# Designing a Minibinder for the Arginine-Rich Face of an Archaeal Phosphodiesterase

The target is RNA 2',3'-cyclic phosphodiesterase from Acidiplasma, a member of an enzyme family that acts on cyclic phosphate ends of RNA. The sequence used here may be one domain of it.

Target sequence: MYYTLIVKPGLKTRRRVTLLKKRISNEYGYIGTLSNKGVHITLAYLKDYRHLDMDKVYNVCKNIKAFNIGFDGLDYFQREKNGRIFYIVYLKVIYPYEFRRLHDLINNALKDNVINSSEFVPHLSIARKNIHDDELNKILEKYKNFKLDYEEKIDHILIGRRSSMEKRWNFKRVYFNDKF

The site centers on a target helix running from about L11 to N26 and studded with basic residues: R14, R15, R16, K21, K22 and R23. Beside it lie a loop from T33 to V39, a second loop around R168 and W169, and a strand containing F171 and R173. Small greasy spots, such as L19, L20 and L34, sit among the charges.

The binder is a 64-residue minibinder with three helices. An acidic loop joins helix 1 to helix 2.

Starting binder: MEIEEFKNPKFLPSIVKIFESVFDSLFSDDDDGEDDDDEKFIYKLLDQLSKEWFDLLFDYEMSQ

Predicted starting complex, target first:
């Protein structure tokens, strides 16, 4: 059994992001825009992705109030493989303190099994393969003003489960506490 | 979709409706799960559009 913890935006946002990914794929067919989790934001990266303490996740979510997010601008992470630099292009998430609080509580609750970053950078990956300086500069220039002109409410997370790396993800919704 | 239909701007609303309907059908129920094949199917559907019609769909969707 394999696990993932994610947030998904609404269908309107997912349609728009899919069209952006498709346009970029038309221009740069080799740069990897597809995802086996679809359009998503990863909430935590598990060290042993075969184990998840579900009760800890449920307990954190009981203490979270629903919040709004937006998306504004492209940015990138730099990576290195086989001595060559490449990039991952992502859509930036505009988020309030409650999203950071969710992230911090989840990572603290699961601390022995999460890969921690020194910085919370929620992101929606657009393209993840074979992006080098030339592709990066062209993509960033063309889409420098790309943003979604609305915010959307996030009131749950998704716990993804699959039996093997070749199988589809099945997601379970874990709702936040609306009684605050 | 027929070539002549793609040349007439009256068909943009129909193209938008088809895209949104197919997309929402594939992705509306998170419990059904996802894999690479779902996005590949959407890409194959969109590949049936000319560049001009894809750009019209893109602009229409972003304006909603």
């Amino acid at each position: 059994m394999y696990y993932t913890l994610i947030v998904k935006p609404g269908l309107k946002t997912r349609r728009r992001v899919t069209l952006l990914k498709k346009r970029i794929s038309n221009e740069y067919g080799y740069i990897g825009t597809l995802s086996n989790k679809g359009v998503h934001i990863t909430l935590a990266y598990l060290k042993d992705y075969r184990h998840l303490d579900m009760d800890k996740v449920y307990n954190v979510c009981k203490n979270i109030k629903a919040f709004n997010i937006g998306f504004d601008g492209l940015d990138y992470f730099q990576r290195e493989k086989n001595g060559r630099i490449f990039y991952i292009v992502y859509l930036k998430v505009i988020y309030p303190y409650e999203f950071r609080r969710l992230h911090d509580l989840i990572n603290n609750a699961l601390k022995d099994n999460v890969i921690n970053s020194s910085e919370f950078v929620p992101h929606l990956s657009i393209a993840r393969k074979n992006i080098h300086d030339d592709e990066l500069n062209k993509i960033l220039e063309k889409y420098k003003n790309f943003k979604l002109d609305y915010e959307e409410k996030i009131d749950h997370i998704l716990i993804g489960r699959r039996s093997s790396m070749e199988k589809r993800w099945n997601f379970k919704r874990v709702y936040f506490n609306d009684k605050f | 979709m027929e070539i002549e239909e793609f040349k007439n701007p009256k068909f943009l609303p129909s193209i938008v409706k088809i895209f949104e309907s197919v997309f929402d059908s594939l992705f509306s129920d998170d419990d059904d799960g996802e894999d690479d094949d779902d996005e590949k199917f959407i890409y194959k559907l969109l590949d049936q559009l000319s560049k001009e019609w894809f750009d019209l769909l893109f602009d229409y969707e972003m304006s909603q």

In this design, F19 and F23 on helix 1 and F54 and F58 on helix 3 rest against the target's helix, while acids in all three helices and the loop form salt bridges with its arginines and lysines. Everything below is a computed structure or a computed shift in binding; none of it has been measured. Each variant is compared with the parent, meaning the best design so far.

## The acidic loop and helix 3

The first variant is D31L/F54L/Q64E, with one change in the loop, one on helix 3 and one at the tail. Predicted affinity decreases sharply, so the parent stays. In the parent, F54 lies against the target's L19, K22 and R23; L54 keeps only a marginal touch on N26. L31 gains contact with the target's R173, and the backbone hydrogen bond at position 64 shifts from K12 to R16. The lost contact at 54 may matter most, since leucine is smaller than phenylalanine and lacks its flat ring, but the three changes are not separated.

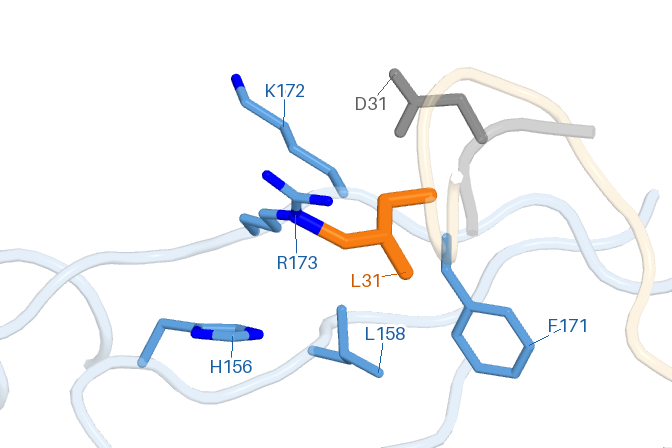
Close-up of D31L, with the old side chain in gray, the new one in orange and target residues H156, L158, F171, K172 and R173 in blue. Throughout, dashed lines are the polar contacts of just the one model drawn; the text follows the consensus of the predictions, so the two can differ.

Next comes D36E/D55E/M62Q, which touches helix 2 once and helix 3 twice. Predicted affinity increases, and all three changes carry forward into a new parent. E36 still reaches the target's N36 and now also meets L34. E55 keeps the salt bridge that D55 made with R23. At position 62, the backbone hydrogen bond to R16 remains, and the glutamine side chain adds one to R16's backbone. A plausible reason for the gain is that a polar amide can hydrogen-bond where methionine could not, though the credit belongs to the set.

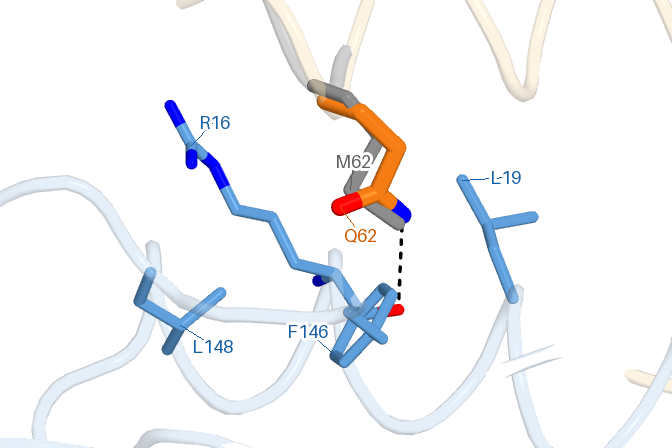
Close-up of M62Q, with target residues R16, L19, F146 and L148.

## The loop's edge and the helix faces

G33S/E34Y/Y43F changes two neighboring loop residues and one on helix 2. Predicted affinity decreases, and the parent is kept. S33 adds a side-chain hydrogen bond to the target's R168. Y34 gives up E34's salt bridge with K8 but spreads over K37, G38 and F171. On helix 2, F43 still lies against K22 and L34, yet without its hydroxyl it loses the hydrogen bond to T33. That loss may contribute, although the loop changes could also be to blame.

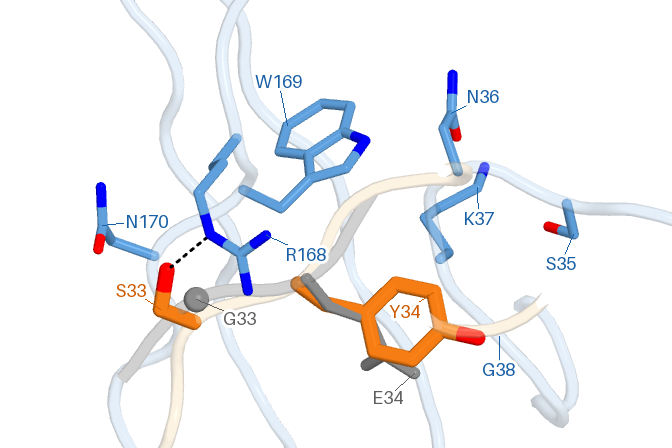
Close-up of E34Y and G33S, with target residues S35, N36, K37, G38, R168, W169 and N170.

F19W/D35L/F54S alters helix 1, the loop and helix 3 together. Predicted affinity drops a long way, and the parent stands. The modelled complex is too uncertain for its new contacts to be read. What is at stake is clearer: in the parent, F19 touches the target's R15 and L19, D35 forms a salt bridge with R168, and F54 covers L19, K22 and R23. Small, polar serine is probably a poor stand-in for phenylalanine there, but the contacts cannot confirm it.

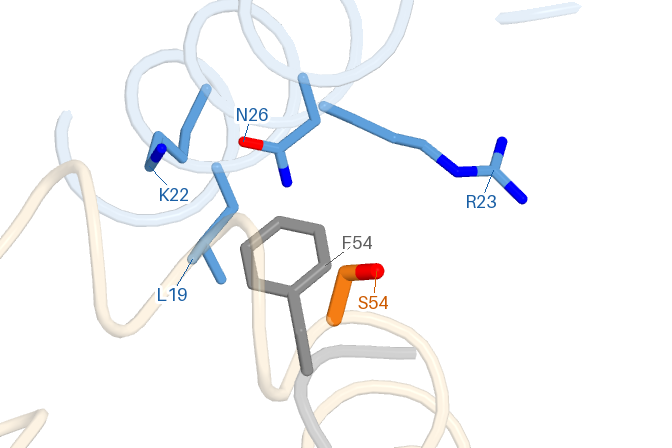
Close-up of F54S, with the variant laid onto the earlier design's pose and target residues L19, K22, R23 and N26.

D29V/E36R/F54Y places one change in the loop and one on each of helices 2 and 3. Again predicted affinity falls heavily, and the parent is unchanged. Y54 keeps every contact of F54 and adds hydrogen bonds to the backbone of the target's L19 and R23, so nothing visible at that position accounts for the fall. Elsewhere, V29 loses salt bridges with R14 and R173, and R36 leaves L34 and N36 for a slight brush with R168. Removing one acid and adding a positive charge likely suits this basic surface badly.

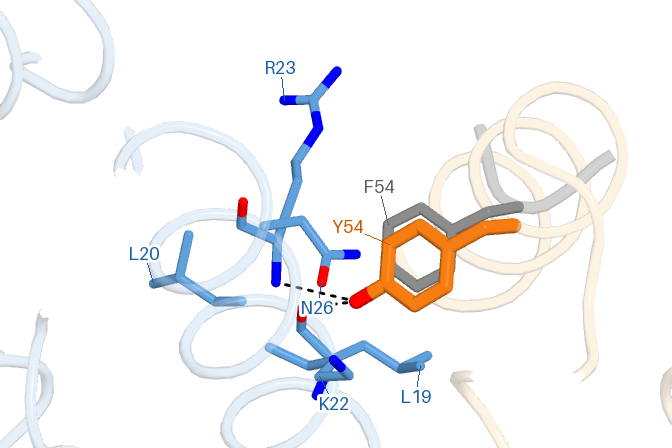
Close-up of F54Y, with target residues L19, L20, K22, R23 and N26.

F23V/E36D/E39L trims helix 1 and edits two acids on helix 2. The result is a large decrease in predicted affinity, and nothing is carried forward. V23 touches only the target's R15, where F23 also reached R14 and T18. D36 gains hydrogen bonds to the backbone of S35 and N36 but loses L34. L39 rests on L34, at the price of E39's salt bridge with K21 and hydrogen bond to S35's backbone. Valine's smaller bulk and leucine's missing charge could both contribute.

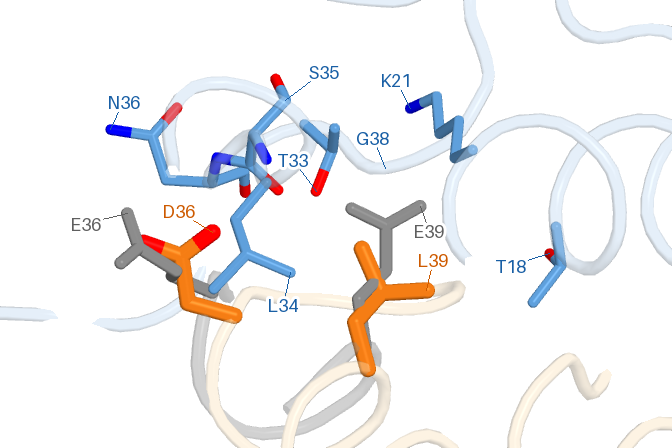
Close-up of E39L and E36D, with target residues T18, K21, T33, L34, S35, N36 and G38.

G33S/E34Y/D35K brings back the first two loop changes, now beside a lysine, while Y43 stays as it was. Predicted affinity increases, and this becomes the parent. S33 hydrogen-bonds to the target's R168. Y34 covers N36, K37 and G38, hydrogen-bonds to S35's backbone and keeps its backbone pairing with W169. K35 gives up D35's salt bridge with R168 but stays against that residue, and its side chain hydrogen-bonds to E166's backbone. D32 also gains a salt bridge with R173. Tyrosine probably helps by offering both a broad ring and a polar group. Since S33 and Y34 also appear in a weaker variant, their company matters: either K35 helps, or F43 hurt, or both.

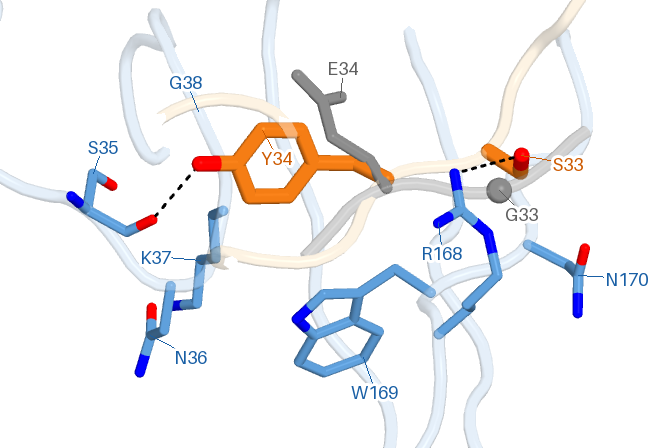
Close-up of E34Y and G33S in this variant, with target residues S35, N36, K37, G38, R168, W169 and N170.

## Helix 1 and its junction with the loop

F23Y/D32M/K51P combines a helix 1 change, a loop change and a proline in helix 3. Predicted affinity decreases, leaving the parent in place. Y23 holds all of F23's contacts and adds hydrogen bonds to the target's T18 and to R14's backbone. M32 keeps the backbone pairing with F171 but loses D32's salt bridges with K8 and R173. Position 51 has no steady target contact before or after. The lost negative charge at 32 is one likely cause; proline, which often disturbs helices, is another.

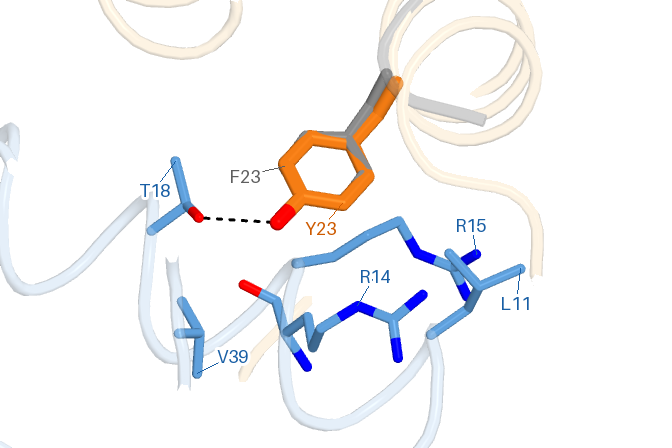
Close-up of F23Y beside K51P, with target residues L11, R14, R15, T18 and V39.

F23Y/D32M/E61V keeps the first two of those changes and puts valine at 61 on helix 3, with K51 intact. Predicted affinity decreases here too, and the parent remains. Y23 and M32 behave as before, while V61 touches the target's R16 as well as L19. K35 loses its hydrogen bond to E166's backbone. With the proline gone and the result still poorer, the shared pair comes under more suspicion, and methionine's lack of charge is the simplest reading. The pair itself is never split.

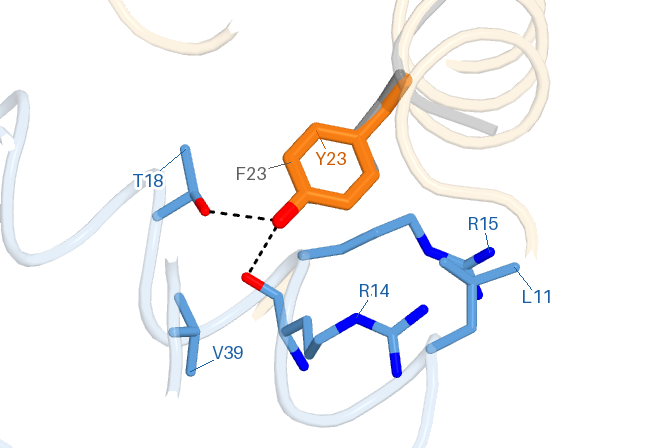
Close-up of F23Y beside E61V, with target residues L11, R14, R15, T18 and V39.

F19W/F27L/D29V works along helix 1 and into the loop. Predicted affinity decreases, so the parent holds. W19 touches the same two target residues as F19, R15 and L19, and L27 retains the backbone hydrogen bond to R14. The visible loss is at 29, where valine has neither the salt bridge with R14 nor the backbone hydrogen bond to R173. D31 picks up a salt bridge with R14, but that seemingly does not make up for it. Losing an acid beside arginines fits the outcome.

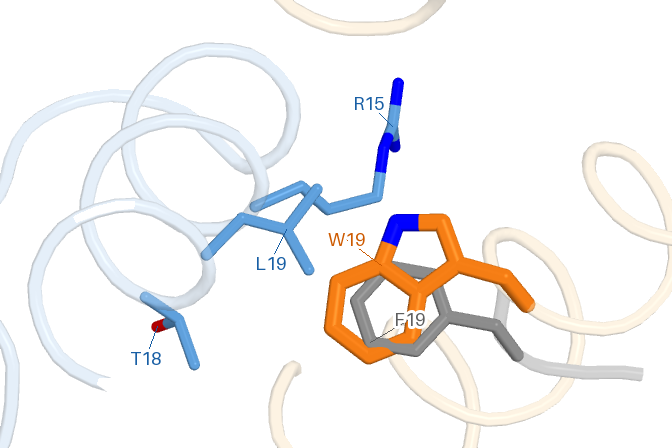
Close-up of F19W, with target residues R15, T18 and L19.

## Position 34 and the acids of helix 2

Y34W/D38W/F58W introduces three tryptophans, in the loop, on helix 2 and on helix 3. Predicted affinity decreases by a wide margin, and the parent is retained. W34 shifts toward the target's K37, G38 and F171, losing the backbone pairing with W169. W38 lies against R168 without D38's salt bridge. W58 keeps F58's contacts and adds Y143 and F146. The extra aromatic surface does not rescue the design, perhaps because an uncharged ring cannot replace the acid at 38.

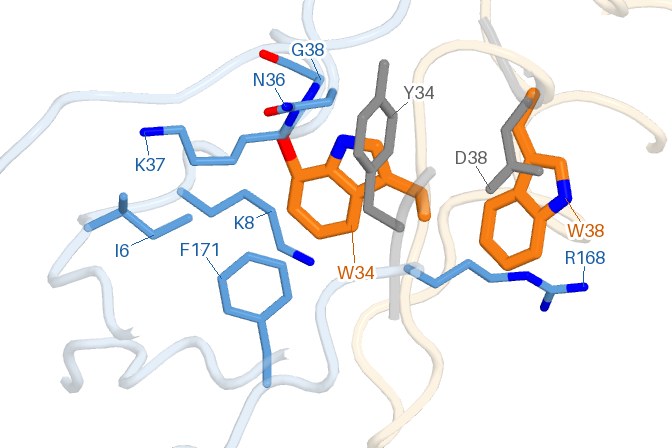
Close-up of Y34W and D38W, with target residues I6, K8, N36, K37, G38, R168 and F171.

F23W/Y34W/D47L tests tryptophan at 34 again, with changes on helices 1 and 2. Predicted affinity is far lower, and the parent survives. W23 keeps F23's contacts and gains a hydrogen bond to the backbone of the target's L11. W34, however, moves to a different patch that includes M54, I159 and F171, abandoning N36, K37 and G38. L47 still touches K22 but has no charge to pair with it. Tryptophan's bulk may be what displaces the loop.

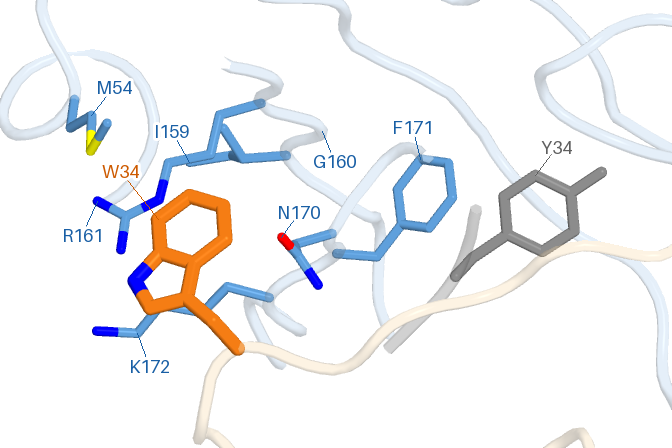
Close-up of Y34W, with the old binder laid onto the new pose and target residues M54, I159, G160, R161, N170, F171 and K172.

Y34F/E39T/D47R removes a hydroxyl from the loop and two acids from helix 2. Predicted affinity decreases greatly, and no change is kept. F34 retains the ring's contacts and the pairing with W169 but loses the hydrogen bond to S35's backbone. T39 keeps L34 yet drops E39's salt bridge with K21 and hydrogen bond to S35's backbone. R47 sits near the target's K22, positive against positive. That repulsion is a likely contributor.

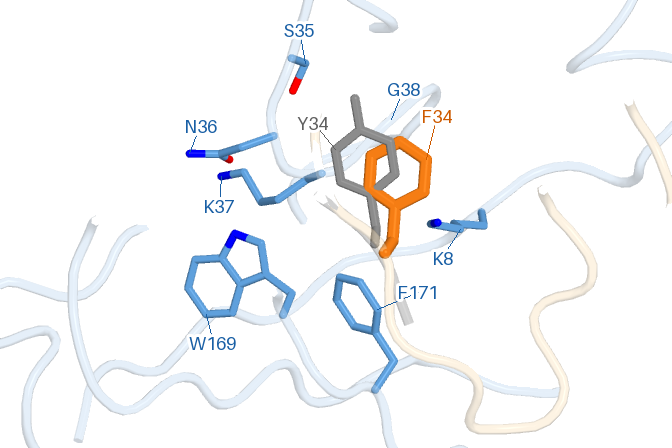
Close-up of Y34F, with target residues K8, S35, N36, K37, G38, W169 and F171.

## The loop acids and the end of helix 3

D29E/D38I/Q64E lengthens one acid, removes another and adds one at the tail. Predicted affinity falls steeply, and the parent stays put. The modelled complex is again too unsettled to show what the new residues do. In the parent, D29 forms a salt bridge with the target's R14, D38 forms one with R168, and Q64's backbone hydrogen-bonds to K12. Isoleucine cannot replace D38's charge, a reasonable suspect; why the still-acidic E29 or E64 would hurt, if either does, is unclear.

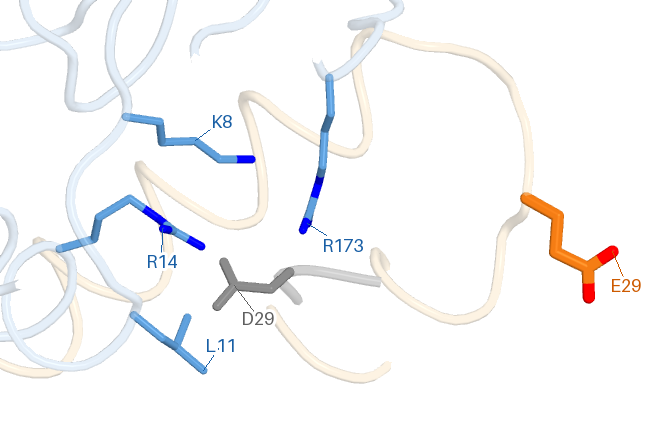
Close-up of D29E, with the variant laid onto the earlier design's pose and target residues K8, L11, R14 and R173.

D32Q/E36T/Q62W neutralizes two acids and places a large ring near the end of helix 3. Predicted affinity decreases, and the parent is unchanged. Q32 keeps the backbone pairing with the target's F171 but neither salt bridge, with K8 or R173. T36 holds L34 and loses S35. W62 gains L20 and L148 while giving up the backbone hydrogen bond to R16. Wider greasy contact apparently does not repay the lost charge and polar bonding.

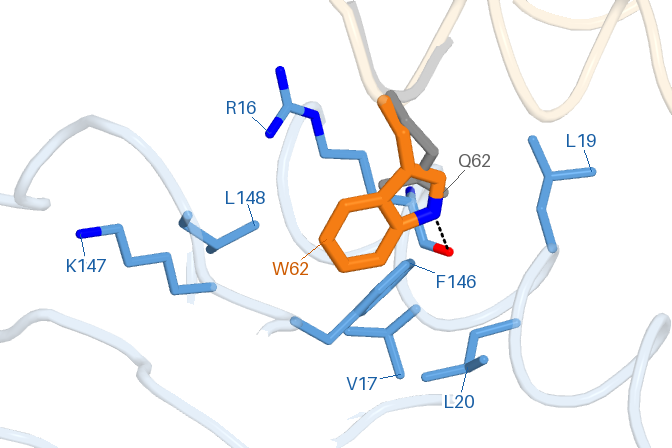
Close-up of Q62W, with target residues R16, V17, L19, L20, F146, K147 and L148.

The best design overall is therefore the G33S/E34Y/D35K variant, which also carries D36E/D55E/M62Q. Its predicted affinity is much higher than that of the starting binder.

Best binder: MEIEEFKNPKFLPSIVKIFESVFDSLFSDDDDSYKEDDEKFIYKLLDQLSKEWFELLFDYEQSQ

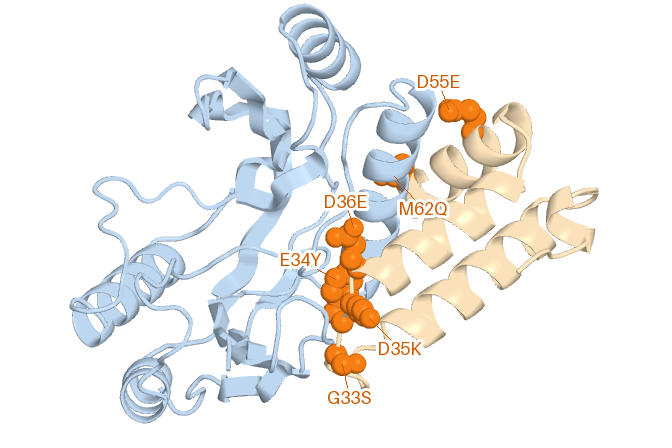
The whole final complex, with the target in pale blue, the binder in pale orange and the side chains that differ from the start shown as orange spheres.

## What this target wants from a binder

The predictions favor acids facing the basic surface. D29, D32, D38, E39 and D47 all form salt bridges with the target, and every variant that neutralizes or reverses one of them is predicted to bind less well, though always alongside other changes. Length may matter too: D29E keeps the charge and still appears in a poor combination. The rule has an exception at 35, where lysine belongs to the best design, so an acid is not needed at every loop position.

Phenylalanines at 19, 23, 54 and 58 cover L19 and the greasy parts of neighboring arginines and lysines. No replacement tried at these positions appears in an improved design. Smaller side chains at 23 and 54 lose contacts; tyrosine or tryptophan often keeps them, so the partners may explain those results.

Around the 33–36 stretch, the favored set is serine, tyrosine, lysine and glutamate. Tyrosine at 34 combines a ring with a hydrogen bond; phenylalanine loses the bond, and tryptophan shifts the contacts. At 62, glutamine's polar reach looks preferable to methionine or tryptophan, with the same caution about shared credit.

What to avoid is trading charge or hydrogen bonds for sheer greasy bulk, and placing new positive charge near K22 or R168 without another polar partner. Added contacts alone are a poor guide: several weaker variants regain a salt bridge between the binder's E61 and the target's R15, which the best design lacks.